The starting design is a 67-residue helical minibinder with no confidently modelled position on its target, phosphopantetheine adenylyltransferase from Parvibaculum lavamentivorans. All structures and outcomes here are computed predictions, not measurements.

Target: MARIGLYPGTFDPMTNGHLDIIRRGLKLVDHLIVAIGVNATKTPLLTLEERFQLIEQEAGPIAKELGSKISTASFSGLVVNAADEHGATVILRGLRGAVDFEYETQMVGMNRVMNPHVETVFLAASPDTQFISSTLVRQIAGMDGDISPFVPPHVKAKVLARVAEQKKSR

Starting binder: MSPRELFKEFVIRLAEVMKDMAKGRADDDDLRRLLAEARRELTPTNFEQFYRFMKAMVYRYDNYDDQ

Predicted complex (target, then binder):
């Protein structure tokens, strides 16, 4: 019986931190669905299709190497409903610090109220990726800073192109 | 309707408002109206839990890119 896990986020952009969690998650499940939430109140830097393509490009080879399956999806609304829709019994989340843990445990409590059959599994961020966030990446890129340490090269190229477009349209 | 069932209904409505806000079909006024209804209809304990969950959802959407 195949174990399906859901890894929800915005991935705008995906970072080396996300890729670390994806690699480790692919060892825990037979099929990992990287699910992009469209419930965000902010306009994303990258389009949904760009985010799908980057995730597949960066994580596809890893899944093949590990003998696991990876796919992408989008969702809106409750993450437990997205998990159920895809047959996922596990929601995978990374943890970087105490503030994240406080808010993530509130979400776990609510998810259990809504659907007790879906479990949330946390992976602590590795020390070398713990400080990385998509928000920081977007901010550094917007200030013409070097984001190479935080994202894979294909992601860097796409982010820089979109930041340049935003500056021209201002 | 039981307090637990009513609580679940408000959580579902919150998720729908957040979805509509992401699509540009709702705004902060819709969220504020839902909060006001929840305050009137839920027990004080359930309202505090709902309010904390609402803040966590808003925080997560603003910072969902962390992990």
């Amino acid at each position: 019986m195949a174990r399906i896990g859901l890894y929800p986020g915005t991935f705008d952009p995906m970072t080396n931190g996300h890729l670390d969690i994806i690699r480790r998650g692919l060892k825990l499940v037979d099929h990992l669905i990287v699910a992009i939430g469209v419930n965000a109140t902010k306009t994303p830097l990258l389009t949904l299709e760009e985010r799908f393509q980057l995730i597949e490009q960066e994580a596809g080879p890893i899944a093949k190497e590990l003998g696991s399956k990876i796919s992408t999806a989008s969702f809106s609304g409750l993450v437990v409903n997205a998990a159920d829709e895809h047959g996922a019994t596990v929601i995978l989340r990374g943890l970087r610090g105490a503030v994240d843990f406080e808010y993530e445990t509130q979400m776990v409590g609510m998810n259990r109220v809504m659907n007790p059959h879906v479990e949330t599994v946390f992976l602590a961020a590795s020390p070398d990726t713990q400080f990385i966030s998509s928000t920081l990446v977007r901010q550094i890129a917007g200030m013409d800073g070097d984001i190479s340490p935080f994202v894979p090269p294909h992601v860097k190229a796409k982010v820089l192109a979109r930041v340049a477009e935003q500056k021209k349209s201002r | 309707m039981s307090p637990r069932e009513l609580f679940k209904e408000f959580v579902i409505r919150l998720a729908e408002v957040m979805k509509d806000m992401a699509k540009g079909r709702a705004d902060d006024d819709d969220l504020r109206r839902l909060l006001a209804e929840a305050r009137r209809e839920l027990t004080p304990t359930n309202f505090e839990q709902f309010y904390r969950f609402m803040k966590a959802m808003v925080y997560r959407y603003d910072n969902y890119d962390d992990q």

Each step mutates the parent, the best binder so far.

## Step 1: K8F

K8, in the binder's first helix, has no reliable contacts. Is K8F likely to harm binding? Yes, it is likely harmful. The binder's placement stays uncertain, so contacts cannot explain the drop. K8 stays.

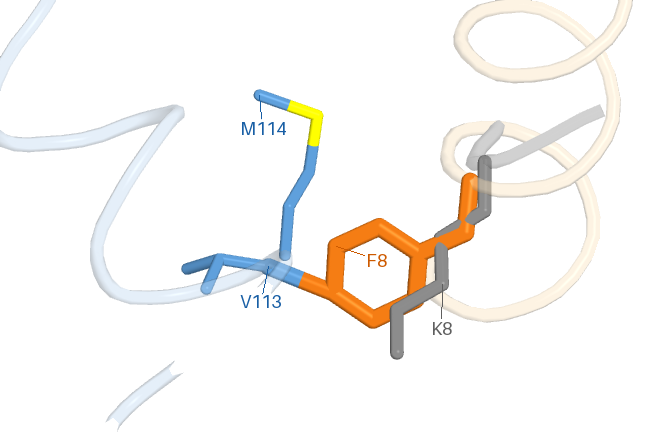
K8F near target V113 and M114, with the old side chain gray, the new one orange and target residues blue. The close-ups each come from a single predicted structure, whose polar contacts are dashed; only those that persist from model to model count as bonds in the text.

## Step 2: A15Y

A15, also in helix 1, has no known partner. Is the binder predicted to attach better after A15Y? No, about as before. Even with the large ring it finds no definite position, and the parent stands.

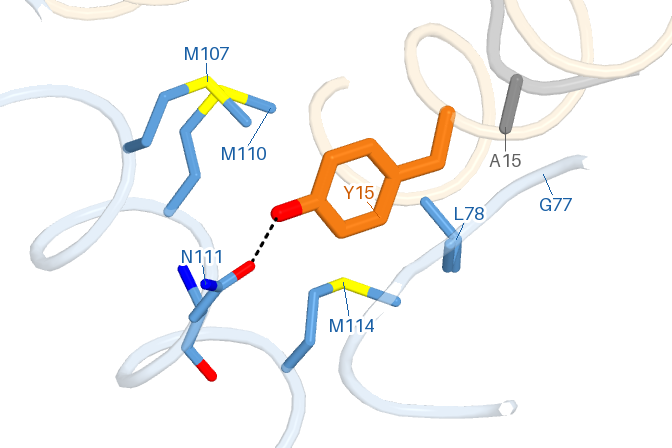
A15Y with target L78, M110 and M114.

## Step 3: Y64M

Y64, late in helix 3, likewise lacks dependable contacts. What happens to predicted binding in the Y64M variant? It goes up. The binder now docks, with M64 against target G9, T10, G37 and F75. A flexible side chain may fit this glycine-lined spot better than a rigid ring. Y64M is kept.

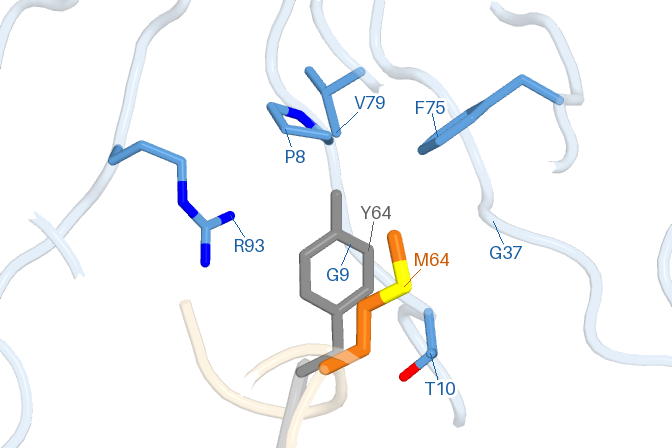
Y64M with target G9, T10, G37 and F75.

## Step 4: I12F+A15G+A22I

In helix 1, I12 rests on target M114, A15 on target L78, and A22 makes a backbone hydrogen bond with target A40. Does I12F+A15G+A22I improve predicted affinity? Yes, greatly.

F12 still meets M114, G15 only grazes the target, and I22 keeps the backbone bond while adding contact with target N39 and G77. Binder K23 gains a hydrogen bond to the target's S76 backbone. Larger hydrophobic groups flanking a tiny residue may seat the helix better, though no single mutation can take the credit. All three carry forward.

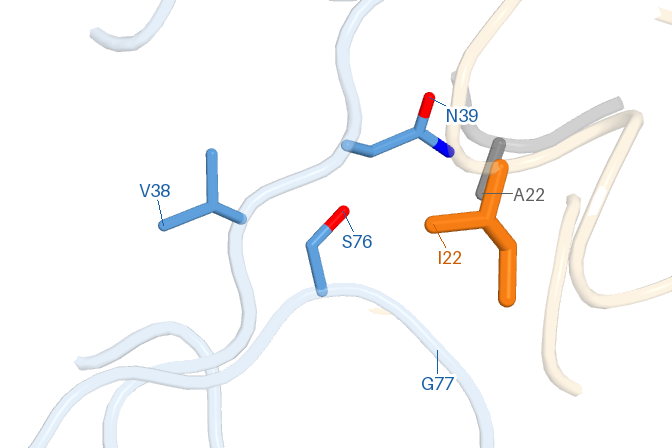
A22I with target V38, N39, S76 and G77.

## Step 5: K55R

K55, in helix 3, brushes target Y103. Is K55R likely to hurt binding? No, it is likely neutral. R55 hydrogen-bonds to Y103, but a bond that probably competes with water may be worth little. The parent stands.

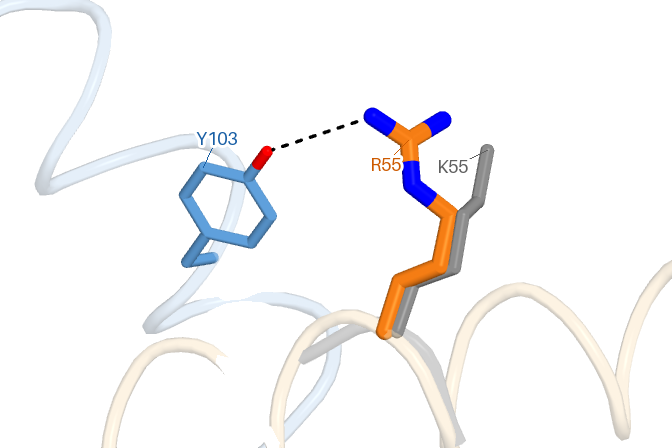
K55R beside target Y103.

## Step 6: R60L

R60, in helix 3, lies on target M107 and forms a salt bridge with target E104, but sits near the target's positive R93. Should the binder attach better after R60L? Yes, it is predicted to.

L60 nestles against target Y103, E104 and M107, while binder Y61 shifts toward target L78 and V79. Hydrophobic contact and relief from charge repulsion apparently outweigh the lost salt bridge. R60L joins the parent.

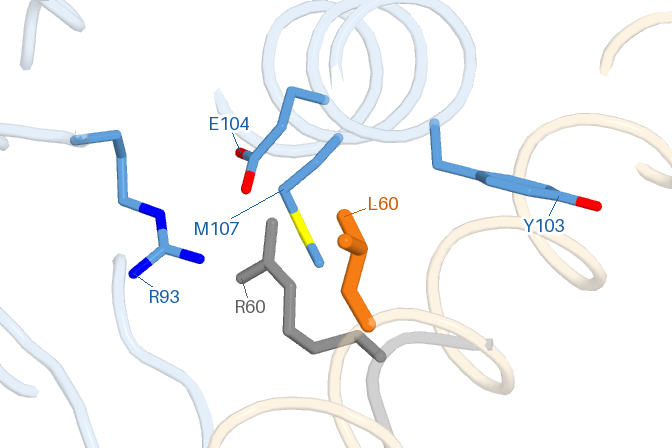
R60L with target R93, Y103, E104 and M107.

## Step 7: K55R

In the new parent, K55 still just skims target Y103. What happens to binding with K55R this time? It likely stays put. R55 also only skims Y103, suggesting a peripheral position. K55 remains.

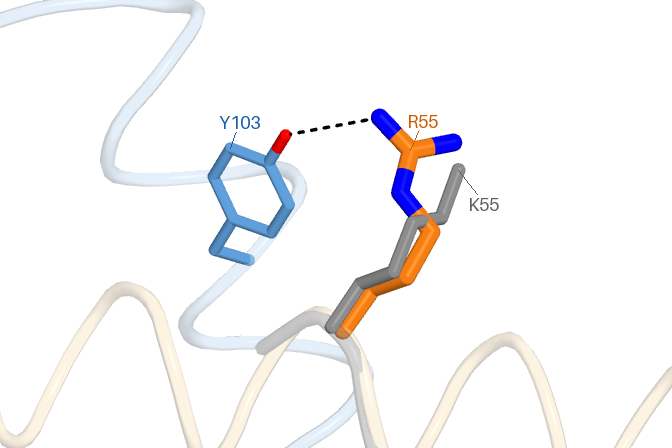
K55R and target Y103.

## Step 8: M57A

M57, in helix 3, presses against target M107 and M110. Does M57A improve predicted affinity? Yes, it does.

A57 hardly reaches either methionine, but binder Y59 gains contact with target V99 and a hydrogen bond to target D100, and the binder's M64 backbone bonds to target T10. Removing bulk may let the helix settle better. M57A is kept.

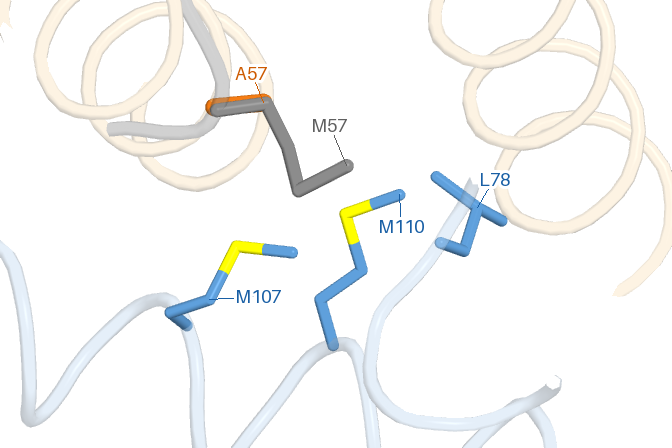
M57A with target L78, M107 and M110.

## Step 9: I22S+Y59K+D65E

I22 contacts target A40, S76 and G77, and Y59 contacts target V99, D100 and Y103. D65, late in helix 3, pairs with target K42 and bonds through its backbone to target T10 and R138. Is I22S+Y59K+D65E likely to harm binding? Yes, it is likely very harmful.

S22 trades packing for a hydrogen bond to the G77 backbone, K59 retains only Y103, and E65 switches its salt bridge to R138. The new polar contacts apparently cannot replace the lost packing, though the blame cannot be divided. The parent stands.

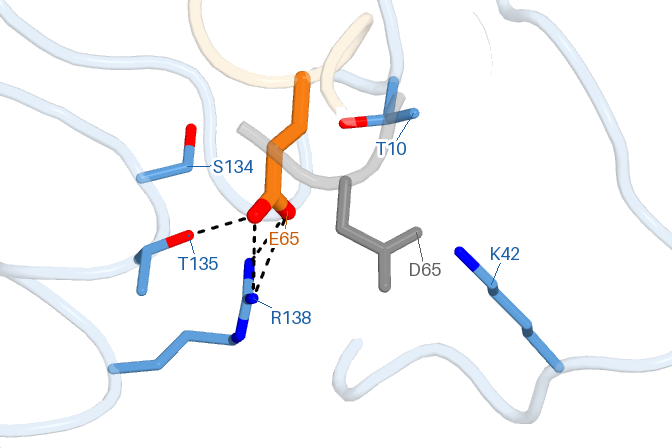
D65E with target T10, K42, T135 and R138.

## Step 10: G15Q

G15 lies just within reach of target L78, M110 and M114. Is the binder expected to attach better after G15Q? No, far less well.

Q15 packs against all three, yet more contact need not mean a better fit. Its polar amide probably crowds a hydrophobic patch that the docked helix approaches closely. The earlier A15Y, having no settled position, could not reveal such crowding. G15 stays.

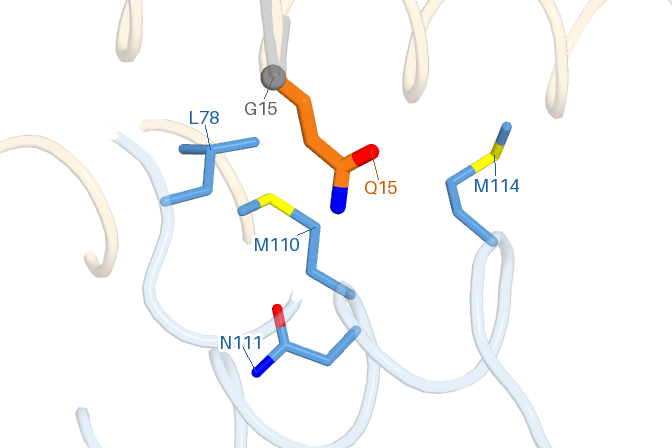
G15Q with target L78, M110 and M114.

## Step 11: D66S

D66, at the end of helix 3, forms a salt bridge with target R96 and hydrogen bonds with target S133 and T135. What happens to binding in the D66S variant? It likely holds steady. S66 makes only glancing contacts, so those bonds seem dispensable, perhaps because water replaces them. The parent is unchanged.

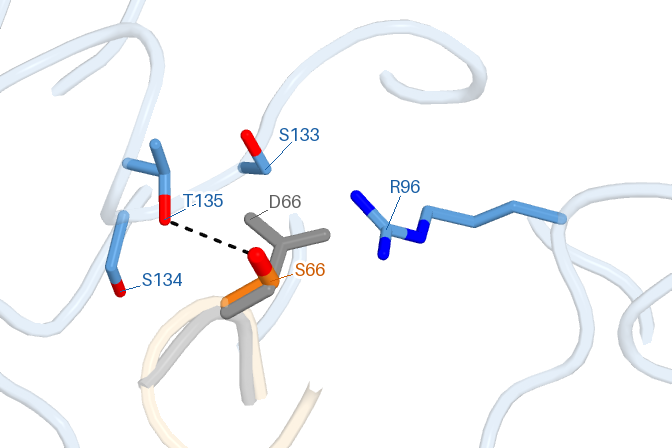
D66S with target R96, S133 and T135.

## Step 12: F53T

F53, in helix 3, covers target Q106, G109 and M110. Does F53T improve predicted affinity? No, it drops. T53 reaches only M110, and binder Y59 loses target V99 and D100. A broad ring probably suits the flat surface around G109 better than a short polar group. F53 stays.

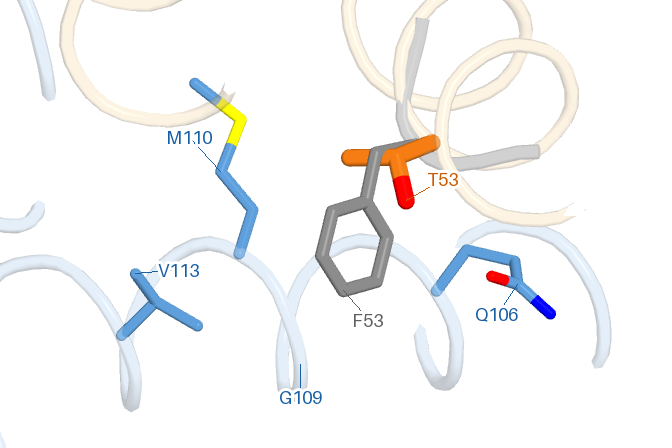
F53T with target Q106, G109 and M110.

## Step 13: F12M+D62M+D66N

F12 leans on target M114, D62 in helix 3 grazes target K42, and D66 bonds to target R96, S133 and T135. Is F12M+D62M+D66N likely to harm binding? No, it is likely neutral.

M12 preserves the M114 contact, the M62 backbone bonds to K42, and N66 loses the aspartate's bonds. Methionine may be long enough to replace the ring at 12, although opposing effects could be cancelling. None is adopted.

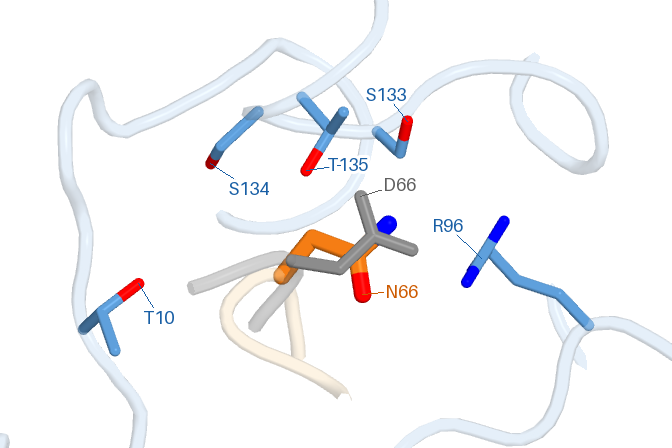
D66N with target R96, S133 and T135.

## Step 14: F12V

F12 again starts against target M114. Should the binder attach better after F12V? No, it is predicted to attach less well. V12 makes no lasting contact with the target. Isoleucine, phenylalanine and methionine all reach M114, so valine is probably too short. F12 stays.

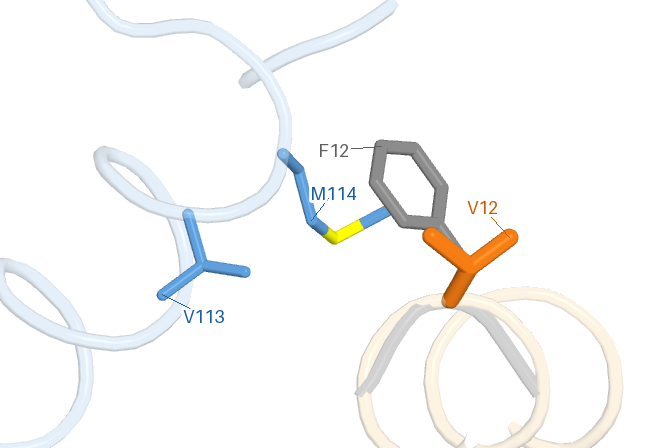
F12V with target V113 and M114.

## Step 15: M18F+A56D+L60V

M18, in helix 1, brushes target L78. In helix 3, A56 sits against target Y103 and Q106, and L60 against target E104 and M107. What happens to predicted binding with M18F+A56D+L60V? It falls sharply.

The binder can no longer be placed reliably. Added bulk at 18, a buried charge at 56 or shorter reach at 60 could each contribute. The parent stands.

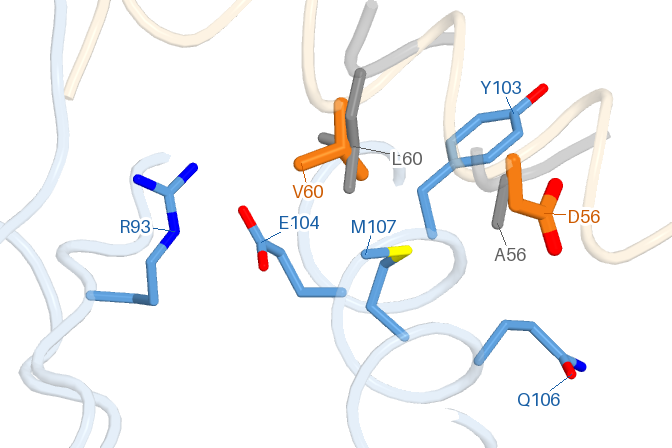
L60V and A56D with target Y103, E104, Q106 and M107.

## Step 16: G15S+A56I+D65G

G15 skims target L78, M110 and M114, A56 meets target Y103 and Q106, and D65 engages target T10, K42 and R138. Does G15S+A56I+D65G improve predicted affinity? No, it drops steeply.

The model finds no dependable placement, leaving the cause open. Larger residues may crowd 15 and 56, while glycine removes a charge and may loosen the helix end. All three are dropped.

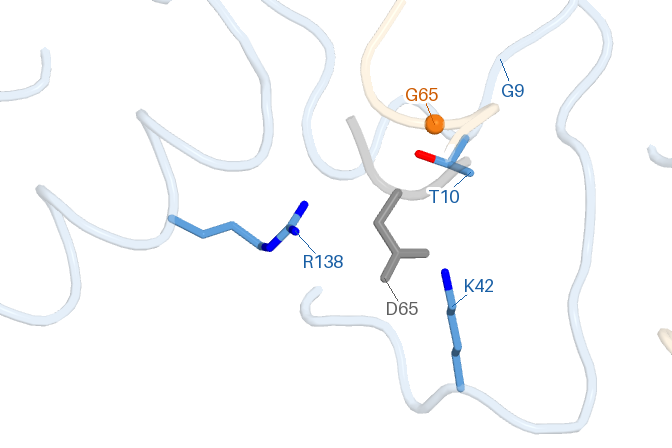
D65G with target T10, K42 and R138.

## Step 17: L14I+G24T+Y59L

L14, in helix 1, rests on target M110. G24, in the following loop, grazes target A40 and T41, and Y59 contacts target V99, D100 and Y103. Is L14I+G24T+Y59L likely to harm binding? Yes, likely by a wide margin.

I14 keeps M110, T24 loses touch with the target, and L59 retains only Y103. Leucine has no hydroxyl to offer D100, and threonine may distort the loop, but neither effect is isolated. The parent stands.

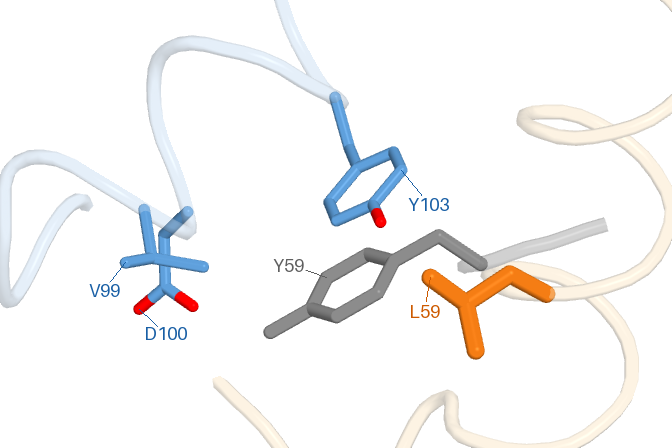
Y59L with target V99, D100 and Y103.

## Step 18: I22A

I22 lies against target S76 and G77 and shares a backbone hydrogen bond with target A40. Is the binder expected to attach better after I22A? No, much less well.

A22 keeps A40 and S76 but loses G77, and binder K23 loses its bond to S76. This isolated reversal suggests that isoleucine's bulk anchors the end of helix 1 and contributes to the gain in step 4. I22 stays.

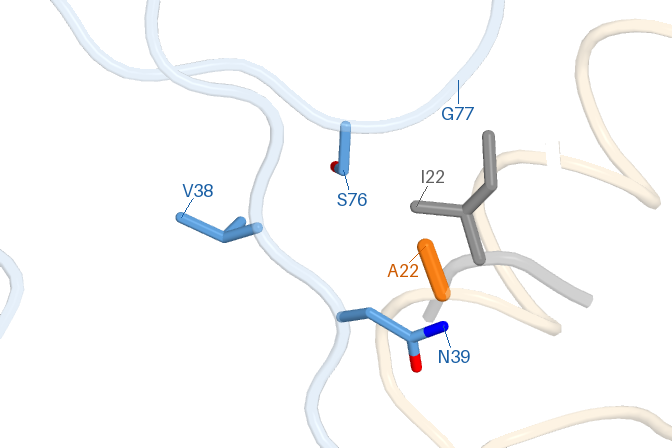
I22A with target N39, S76 and G77.

## Step 19: R32E+L60D+D66N

R32, in helix 2, makes no steady target contact. L60 meets target E104 and M107, and D66 bonds to target R96, S133 and T135. What happens to binding with R32E+L60D+D66N? It likely goes down.

E32 remains out of contact, and N66 loses the salt bridge but still bonds to R96 and T135. D60 pairs with target R93 but sits near the negative E104. Since position 66 appears tolerant, D60 is the leading suspect: either charge here meets a like-charged neighbour. The parent stands.

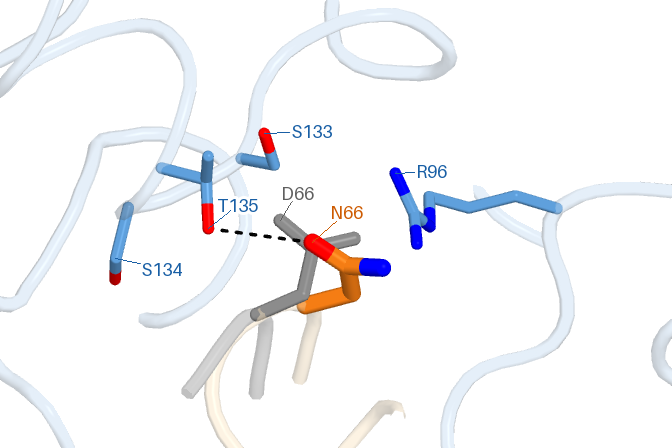
D66N with target R96, S133 and T135.

## What the predictions favor

The best design comes from step 8 and carries I12F+A15G+A22I+M57A+R60L+Y64M. It has a confidently modelled interface and far better predicted binding than the start.

Final binder: MSPRELFKEFVFRLGEVMKDMIKGRADDDDLRRLLAEARRELTPTNFEQFYRFMKAAVYLYDNMDDQ

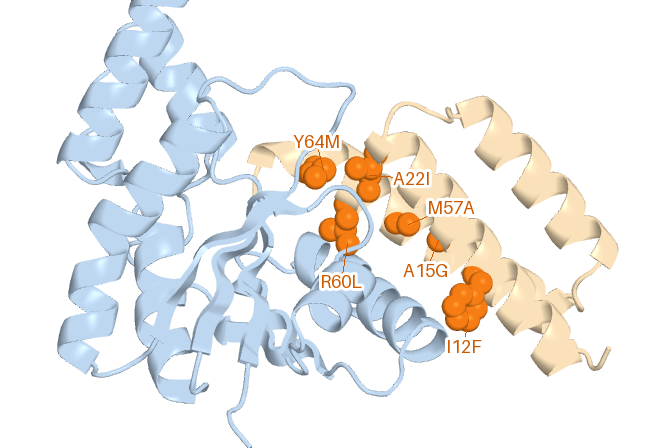
The final complex, with the target pale blue, the binder pale orange and side chains that differ from the start as orange spheres.

The predictions favor hydrophobic side chains sized to their sites. Binder helix 1 needs a large one at 12 to reach target M114, and isoleucine at 22 against the target's S76 and G77 loop. Helix 3 does best with phenylalanine at 53 over target G109 and M110, leucine at 60 beside target M107, and flexible methionine at 64 by target T10 and G37. Tyrosine at 59, bonding to target D100, and alanine at 56 also look worth keeping, though both change only alongside other mutations.

Small residues are favored at binder positions 15 and 57, facing the target's methionine-rich patch. Polar contacts from binder positions 55 and 66 seem to add little. The predictions argue against crowding the tight positions, shortening the hydrophobic anchors, or placing a charge at binder position 60, between the target's oppositely charged R93 and E104.